Researcher: The target is an ACB domain-containing protein from leotiomyceta, and the binder is an antibody Fv with two chains, VH and VL.
Target sequence: MVTQSEAFKKAAEESKQLTSKPSNEDLLEIYALYKIGTGEDVEKAPAPGGKAKLKAWQKAVDDGITVEQAQEKYVAKVEEMKTTYGFDANKQPEAVGQE
Starting binder: VH: EVQLVESGAEVKKPGASVKVSCKASGYTFTSDHMHWVRQAPGQRLEWMGWIHLNNGIIKYSQKFQDRVTITRDTSASTAYMELSSLRSEDTAIYYCARADIKVKRKKGDYKVVRTWYWGQGTLVTVSS VL: QSALTQPASVSGSPGQSITISCTGTSSDIGSGYRVSWFQQHPGKAPKLMLYDVSNRPSGVSSRFSGSKSGNTASLTISGLQAEDEADYYCSSVSYKRPAVFGGGTKLTVL

This is the structural model for those sequences.
């Protein structure tokens, strides 16, 4: 797997501390960016958790998003989502979704 | 660069409604929240709500939620704030404001950079 | 209104440093990840001076600095100049408390 920046790791933690539920579109976007940003290979994934997730991930790969770009875009998207959906650093992270 | 231009000043009577527009230009950012903030004479800034220009999600201040309607026209790059059942205490300057986010590389990591753009303000006067 | 608390006014002489406080609660500043400071000259829209507690936007003088301790954020202006005379507002945003502003502080440069 690739080296994750500290900002990317922080954004991943913060994405679990949103105070309202994001839209499916936003959840799929950050899923795809996260998988690319961690260096996972969509060709070797056995079951990414549904057709919508796989489709979003494959599209981001086909668009040529690099690991570095994915980490950068993920940080930006999570910051925007903290405004859209609310954020509380004291909230217990979501336990659902081991991914 | 983002510029926000608001509609002109208005004079209204109590009980009427007012609709202020805010036209944006220079879209180069990842964040599209448009805020509405008012300031009565000699008073503090008072947040009224925001709209996410791309997906239409809206959040209203609890104080204003029964009287304010925030909308957008994405084809015109314009947001609107309508305040109904006007009272004299609604006399204020009404601002639109946009908070933008960029992410820049910094020595092997990323830095979040935020900017805020404000409209010039729209004076709404409510008098008998 | 459960606004952020700022002093109504502060004053200083040219060349001095001053600090403006902004006190909230554990549900805004104490848990808010974004504290901003705005400068407003008479008849003008506010201008962002600091974001995320201590970050300066491009074009803002390094004389402006910020900090936070517990539920209190602080704006410090060093080397006071006449053009610093303005109203200053703090702001903190969270989902539970959308866009909370302080009451503003009038800075007079003597």
């Amino acid at each position: 797997m690739v080296t994750q920046s500290e900002a990317f790791k922080k954004a991943a933690e913060e994405s679990k501390q949103l105070t309202s539920k994001p839209s499916n579109e936003d959840l799929l976007e950050i899923y795809a960016l996260y998988k690319i940003g961690t260096g996972e290979d969509v060709e070797k994934a056995p079951a990414p958790g549904g057709k919508a997730k796989l489709k979003a991930w494959q599209k981001a790969v086909d668009d040529g998003i690099t690991v570095e770009q994915a980490q950068e875009k993920y940080v930006a998207k999570v910051e925007e989502m903290k405004t859209t959906y609310g954020f509380d650093a004291n909230k217990q992270p979501e336990a659902v979704g081991q991914e | 660069e983002v510029q926000l231009v608001e509609s002109g000043a208005e004079v209204k009577k109590p009980g009427a409604s007012v609709k202020v527009s805010c036209k944006a230009s220079g879209y180069t950012f990842t964040s599209d929240h448009m805020h509405w903030v008012r300031q009565a004479p000699g008073q503090r800034l008072e947040w009224m709500g925001w709209i996410h220009l791309n997906n239409g999600i809206i959040k209203y201040s609890q104080k204003f939620q029964d009287r304010v309607t925030i909308t957008r026209d994405t084809s015109a790059s314009t947001a609107y704030m309508e305040l109904s059942s006007l009272r004299s205490e609604d006399t204020a300057i009404y601002y639109c404001a946009r908070a933008d986010i960029k992410v820049k590389r910094k020595k092997g990591d990323y830095k979040v950079v935020r900017t805020w753009y404000w409209g010039q303000g729209t004076l709404v006067t409510v008098s008998s | 209104q459960s606004a952020l608390t700022q002093p109504a006014s502060v004053s200083g002489s040219p060349g001095q440093s001053i600090t403006i406080s902004c006190t909230g609660t554990s549900s805004d500043i104490g848990s808010g990840y974004r504290v901003s400071w705005f400068q407003q000259h008479p008849g003008k829209a506010p201008k962002l001076m600091l974001y995320d507690v201590s970050n300066r936007p491009s074009g803002v003088s390094s004389r402006f600095s910020g900090s936070k301790s517990g539920n209190t954020a602080s704006l410090t202006i060093s080397g006071l100049q006449a053009e610093d005379e303005a109203d200053y507002y703090c702001s903190s945003v969270s989902y539970k408390r959308p866009a909370v502003f302080g009451g503003g502080t009038k800075l007079t440069v003597l």
Everything said here about structure or binding is computed; none of it has been measured.

Researcher: The first trial starts from that binder, so it is the current lead. Suppose VH H52Y/I57V and VL R34N were introduced together. What would happen to its binding?

Modeller: Positions count straight along each chain, so these aren't standard antibody numbers. In the current lead, VH H52 and I57 sit in the second heavy-chain CDR. H52 hydrogen-bonds to the target's E80 and rests against it, while I57 lies against the target's T84 and Y85. VL R34, in the first light-chain CDR, hydrogen-bonds to the target's T83. With all three swaps, binding would probably weaken by a wide margin, so the lead stays as it is. The prediction doesn't settle on a trustworthy placement for the variant, so there are no new contacts to read. Both Y and N can still form hydrogen bonds, so the chemistry doesn't single out a culprit, and nothing here separates the three.

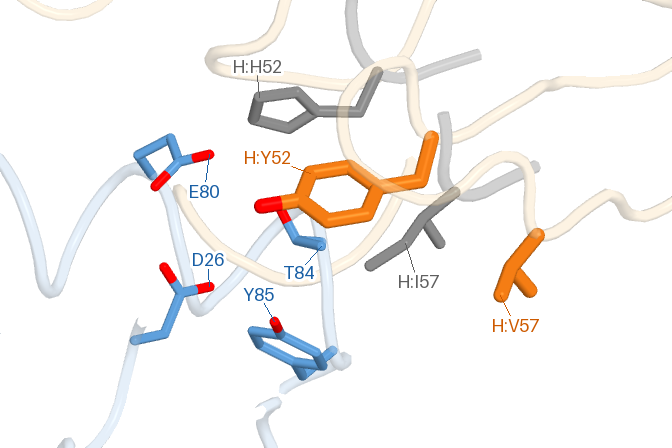
VH H52Y/I57V near the target's D26, E80, T84 and Y85, with the old side chains in gray, the new ones in orange and the target's residues in blue. Dashes in these pictures mark polar contacts in a single prediction; the text counts only contacts that most of the models share.

Researcher: Hey, VH R105V/Y110F: good idea or bad idea for binding?

Modeller: Both residues are in the third heavy-chain CDR. R105 forms a salt bridge with the target's E68. Y110 lies against the target's S5, Q71 and E72, and its side chain hydrogen-bonds to the backbone of E68. The pair is a bad idea by prediction: binding drops sharply, and the lead is unchanged. The variant has no dependable pose. A likely factor is that V105 has no charge to offer E68, but Y110F also gives up a hydrogen bond, and this trial can't split the blame.

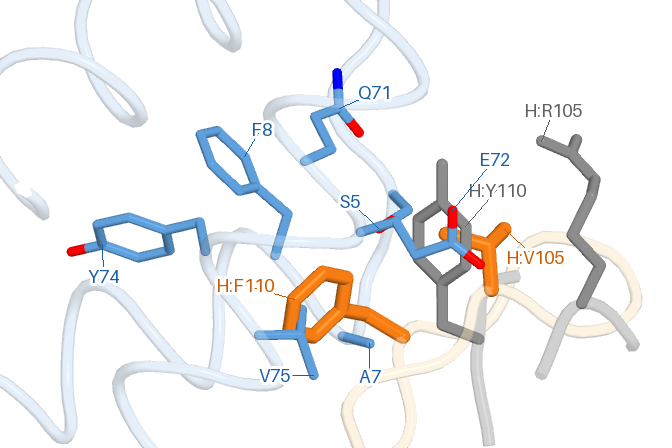
VH R105V/Y110F near the target's S5, A7, Q71, E72 and V75.

Researcher: I was wondering whether you might tell me if VH Y110R, on its own, makes this a weaker binder of the target.

Modeller: The old residue is the same Y110, with its ring against S5, Q71 and E72 and its hydrogen bond to the backbone of E68. Yes, a much weaker binder, according to the prediction, and the lead stays put. Again the model offers no reliable pose. This is a single swap, so the loss belongs to it. R could in principle pair with the acidic E68 or E72, so the likelier problem is losing the flat aromatic ring.

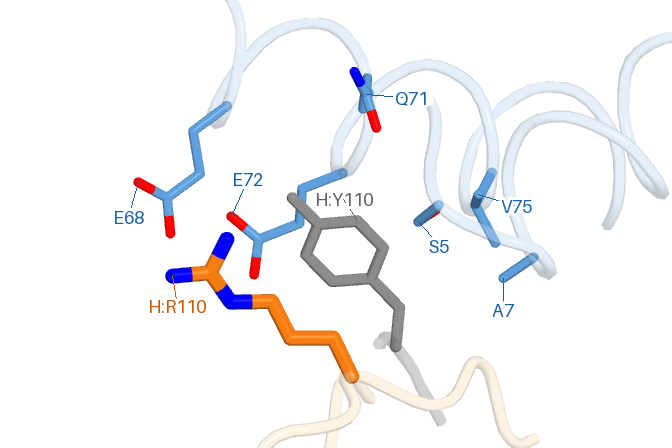
VH Y110R near the target's S5, A7, E68, Q71 and E72.

Researcher: Would the VL R34G variant bind the target less well than the current lead? That R hydrogen-bonds to the target's T83.

Modeller: No, about as well, by prediction. The lead is kept. G34 has no side chain and makes no steady contact with the target. Nearby, VH H52 now touches T84, and VL Y95 touches F87 where VL Y33 did before. The inference is that the hydrogen bond to T83 is worth little overall, or that these small shifts make up for it.

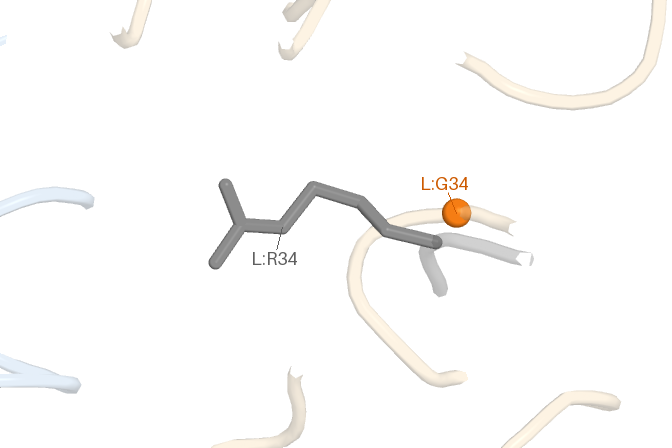
VL R34G, where no target residue lies close enough to be drawn.

Researcher: Does VH V103N with VL Y95R strengthen how the binder holds onto the target?

Modeller: V103, in the third heavy-chain CDR, sits against the target's E72, V75 and A76. Y95, in the third light-chain CDR, lies against T19, S20, Y85 and G86. No, the predicted binding gets far weaker, and the lead stands. No pose can be trusted for this variant. N is a polar side chain facing the greasy V75 and A76, which may well hurt, but Y95R changes at the same time, so neither swap can be held responsible alone.

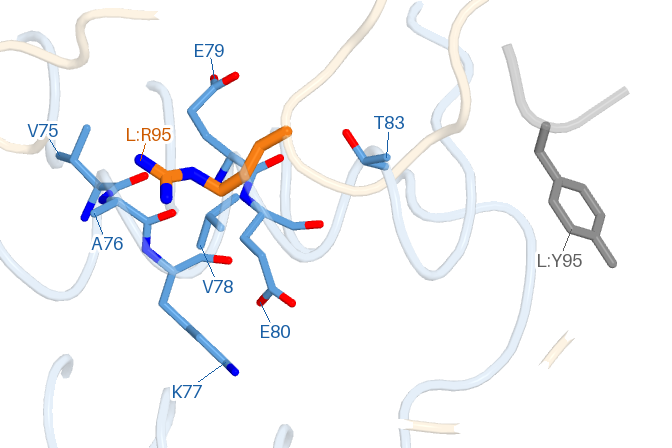
VL Y95R near the target's V75, A76, E79, E80 and T83.

Researcher: Take that VL position by itself. Suppose Y95D were introduced, in place of the ring against T19, S20, Y85 and G86. What would happen to binding?

Modeller: Probably little change at all, so the lead isn't replaced. D95 now touches T19, F87 and D88, and its backbone hydrogen-bonds to the backbone of F87. It also brings a negative charge close to the target's D88, which should be unfavorable. A fair inference is that the new contacts roughly offset that repulsion and the lost ring.

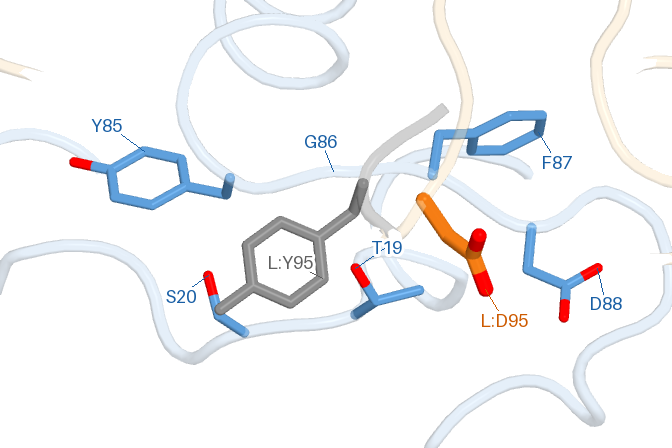
VL Y95D near the target's T19, Y85, G86, F87 and D88.

Researcher: Hey, VH R114K with VL Y33N: good idea or bad idea? R114 forms a salt bridge with the target's E79, and Y33 rests against F87.

Modeller: Neither, really. Binding is predicted to hold steady, and the lead carries on. K114 keeps the salt bridge with E79, as expected when one positive charge replaces another. N33 makes no steady contact, but VL R34 now reaches K82, and the backbone of VL S31 hydrogen-bonds to the backbone of A89. VL D52 also comes near E79, a pairing of like charges. The two swaps are judged only as a pair.

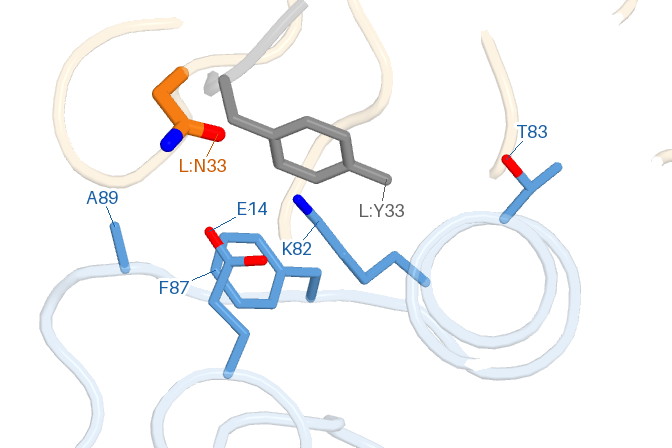
VL Y33N near the target's E14, K82, T83, F87 and A89.

Researcher: I was wondering whether VL R34L makes this a weaker binder. It replaces the same R34 that hydrogen-bonds to T83.

Modeller: Yes, a far weaker binder in the prediction, so the lead remains. The variant's pose isn't dependable. Removing the side chain altogether, as in R34G, costs little, so the missing hydrogen bond is a poor explanation. More likely, a greasy L is unwelcome at this spot.

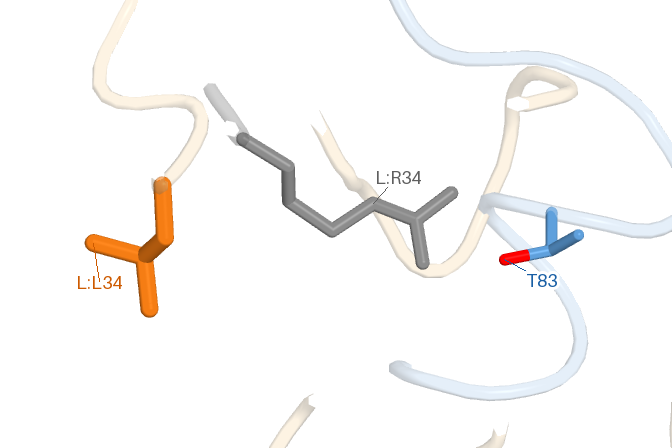
VL R34L near the target's T83.

Researcher: Would the VL Y95W variant bind less well than the current lead, where Y95 lies against T19, S20, Y85 and G86?

Modeller: No, it is expected to bind better, by a plain margin. Y95W is carried forward and becomes the current lead. Oddly, W95 is seen touching only T19, fewer residues than Y95 did. The ring is larger, but the contacts don't explain the gain.

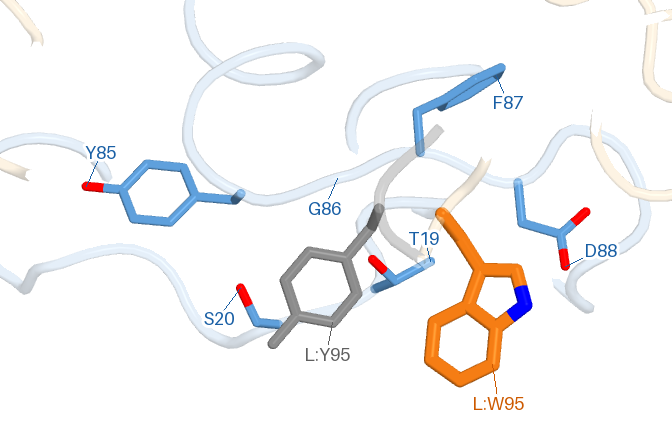
VL Y95W near the target's T19, S20, Y85, G86 and D88.

Researcher: Does VL W95Y/A99Y strengthen the hold on the target? W95 touches T19, and A99, in the same CDR, has no steady contact.

Modeller: Yes, the prediction has binding strengthen by a large margin, and this pair becomes the current lead. Y95 touches T19 and D88, while Y99 only grazes T83. VH H33 gains contact with T84, VH I57 loses its own contact there, and VH D32 comes near the like-charged E80. Since position 95 is back to its original Y, the lead now differs from the starting binder only by VL A99Y. Following the rankings through, that swap accounts for the gain over the start. Its light touch on T83 doesn't explain so large an effect.

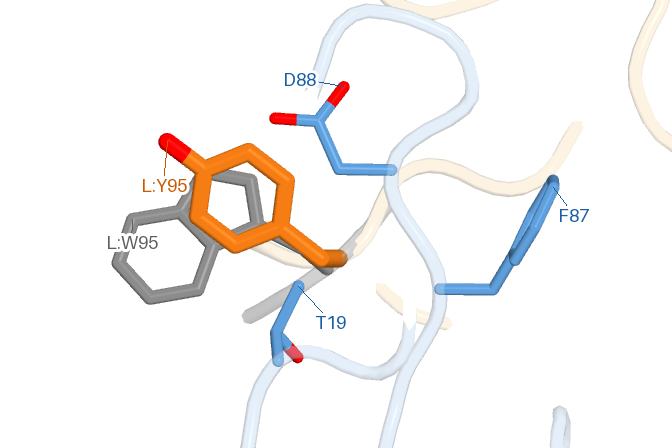
VL W95Y near the target's T19, F87 and D88.

Researcher: Suppose VH D109K/Y110A and VL Y99L were introduced together. What would happen?

Modeller: In the current lead, VH D109 hydrogen-bonds to the target's S5 and to the backbone of E6 and A7. VH Y110 has its ring against S5, Q71 and E72 and bonds to the backbone of E68. VL Y99 grazes T83. Binding would probably weaken greatly, so the lead is kept. No trustworthy pose emerges. Losing the ring at 110 fits the poor showing of Y110R, but three swaps arrive together and their shares can't be separated.

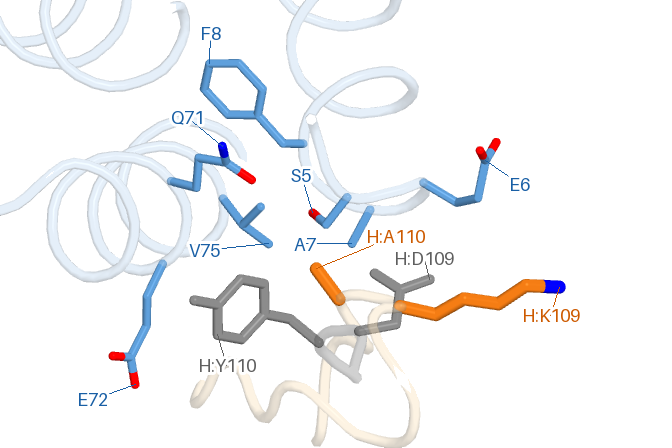
VH D109K/Y110A near the target's S5, E6, A7, Q71 and E72.

Researcher: Hey, VH A99E/D100G/Y110F: good idea or bad idea? A99 and D100 open the third heavy-chain CDR without steady target contacts, and Y110 is the ring we've discussed.

Modeller: Good idea, by prediction: affinity rises plainly, and the trio becomes the current lead. F110 still rests against S5, Q71 and E72 and adds A7, though the hydrogen bond to E68's backbone is gone. E99 lightly meets T83, and G100 touches nothing steadily. Elsewhere, VH S31 reaches E80, VH I57 meets T84 and Y85, and VH D32 no longer crowds E80. In turn, VH H33 loses T84 and VL R34 loses a hydrogen bond to E79's backbone. No one swap can claim the gain, but the ring at 110 seems to matter more than its hydroxyl.

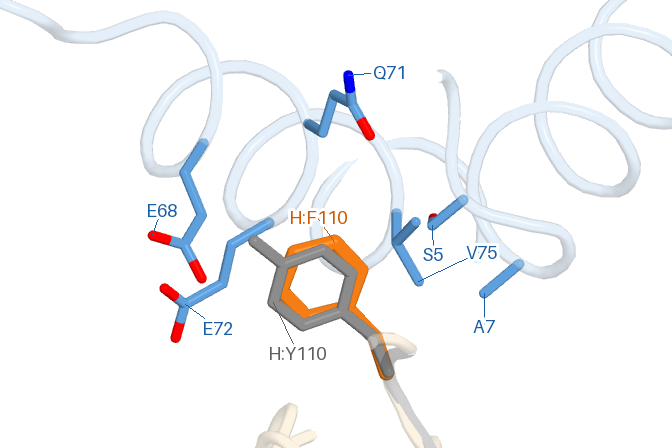
VH Y110F near the target's S5, A7, E68, Q71 and E72.

Researcher: I was wondering whether VH R105K makes this a weaker binder. R105 now forms salt bridges with both E68 and E72.

Modeller: Not weaker, just equivalent, in the prediction. The lead stays. K105 keeps its salt bridge with E68 but not the one with E72, and VH S31 lets go of E80. Keeping a positive charge beside E68 is probably what counts.

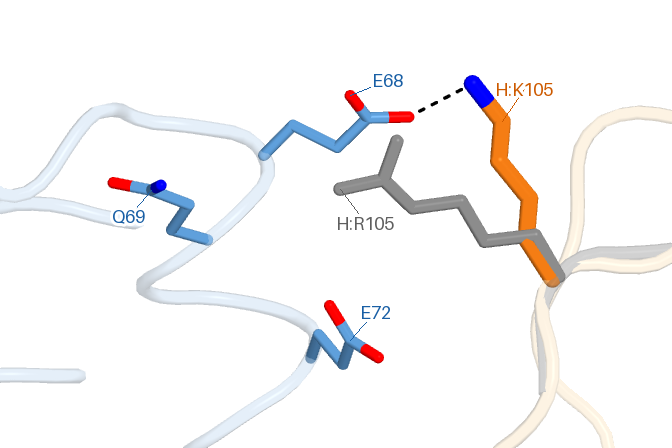
VH R105K near the target's E68, Q69 and E72.

Researcher: Would the VH E99R variant bind less well than the current lead, where E99 lightly meets T83?

Modeller: Yes, much less well, by prediction, so E99 stays. The pose can't be relied on. This is a surprise, since R would bring a positive charge near the target's acidic E79 and E80. The contacts offer no explanation.

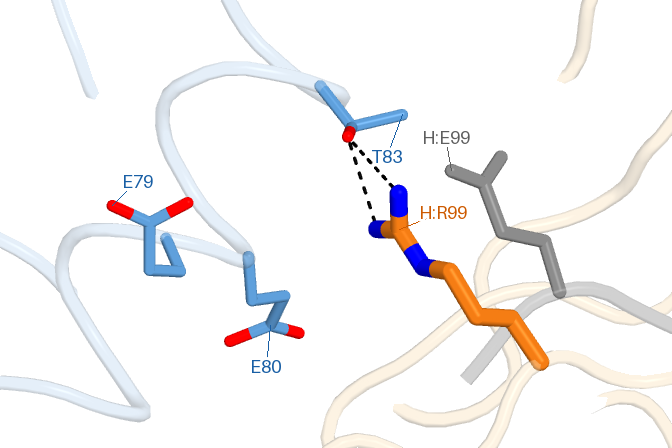
VH E99R near the target's E79, E80 and T83.

Researcher: Does VH N54H/R105K with VL S94T strengthen the hold? N54 and S94 have no steady contact, and R105 pairs with E68 and E72.

Modeller: No, binding is predicted to stay roughly where it was, and the current lead is retained. H54 just reaches the target's E25, T94 touches nothing steadily, and K105 holds its salt bridge with E68. That agrees with R105K alone: either positive residue seems to serve.

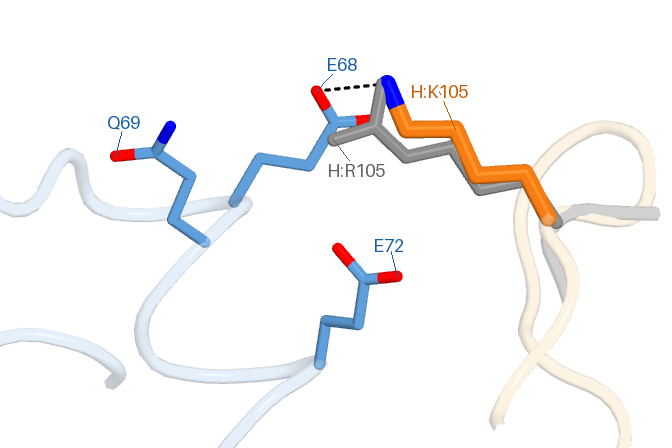
VH R105K near the target's E68, Q69 and E72.

Researcher: Which design is best overall, then?

Modeller: The one carrying VH A99E/D100G/Y110F and VL A99Y, predicted to bind far better than the starting binder.
Best design: VH: EVQLVESGAEVKKPGASVKVSCKASGYTFTSDHMHWVRQAPGQRLEWMGWIHLNNGIIKYSQKFQDRVTITRDTSASTAYMELSSLRSEDTAIYYCAREGIKVKRKKGDFKVVRTWYWGQGTLVTVSS VL: QSALTQPASVSGSPGQSITISCTGTSSDIGSGYRVSWFQQHPGKAPKLMLYDVSNRPSGVSSRFSGSKSGNTASLTISGLQAEDEADYYCSSVSYKRPYVFGGGTKLTVL

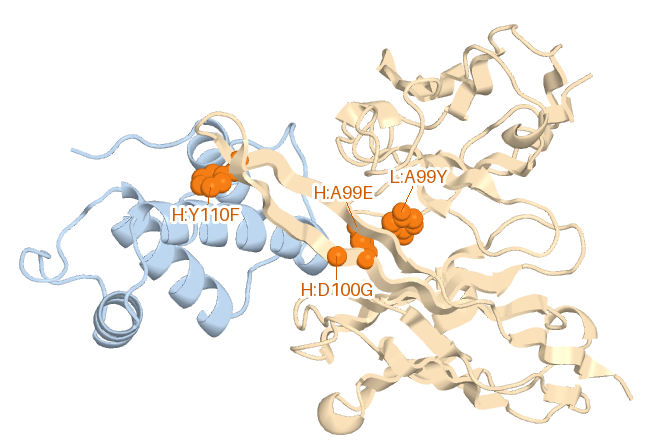
The whole complex, with the target in pale blue, the binder in pale orange and the side chains that differ from the start as orange spheres.

Researcher: So what does this target want from a binder?

Modeller: The predictions favor a third heavy-chain CDR that matches an acidic, partly greasy helical surface. VH 110 wants an aromatic ring: F and Y both serve, R fails alone, and A fails in company. VH 105 wants a positive charge facing E68, and K does as well as R. V fails there, though only alongside Y110F. VH 114 likewise keeps its salt bridge with E79 as R or K. VH V103 suits the patch around V75 and A76, and VH D109 bonds near S5 to A7. Swapping either goes badly, but never in isolation, so those two lessons are tentative.

On the light chain, the predictions favor Y at VL 99. VL 95 is forgiving: Y, W and D are all tolerated, and the better of Y and W isn't settled apart from position 99. At VL 34, R or even G is acceptable.

What to avoid is a greasy L at VL 34, R at VH 99, and the loss of the ring at VH 110. It also seems wise not to strip the positive charge from VH 105. The second heavy-chain CDR, with H52 and I57 near E80, T84 and Y85, is best left alone until its swaps are tried one by one.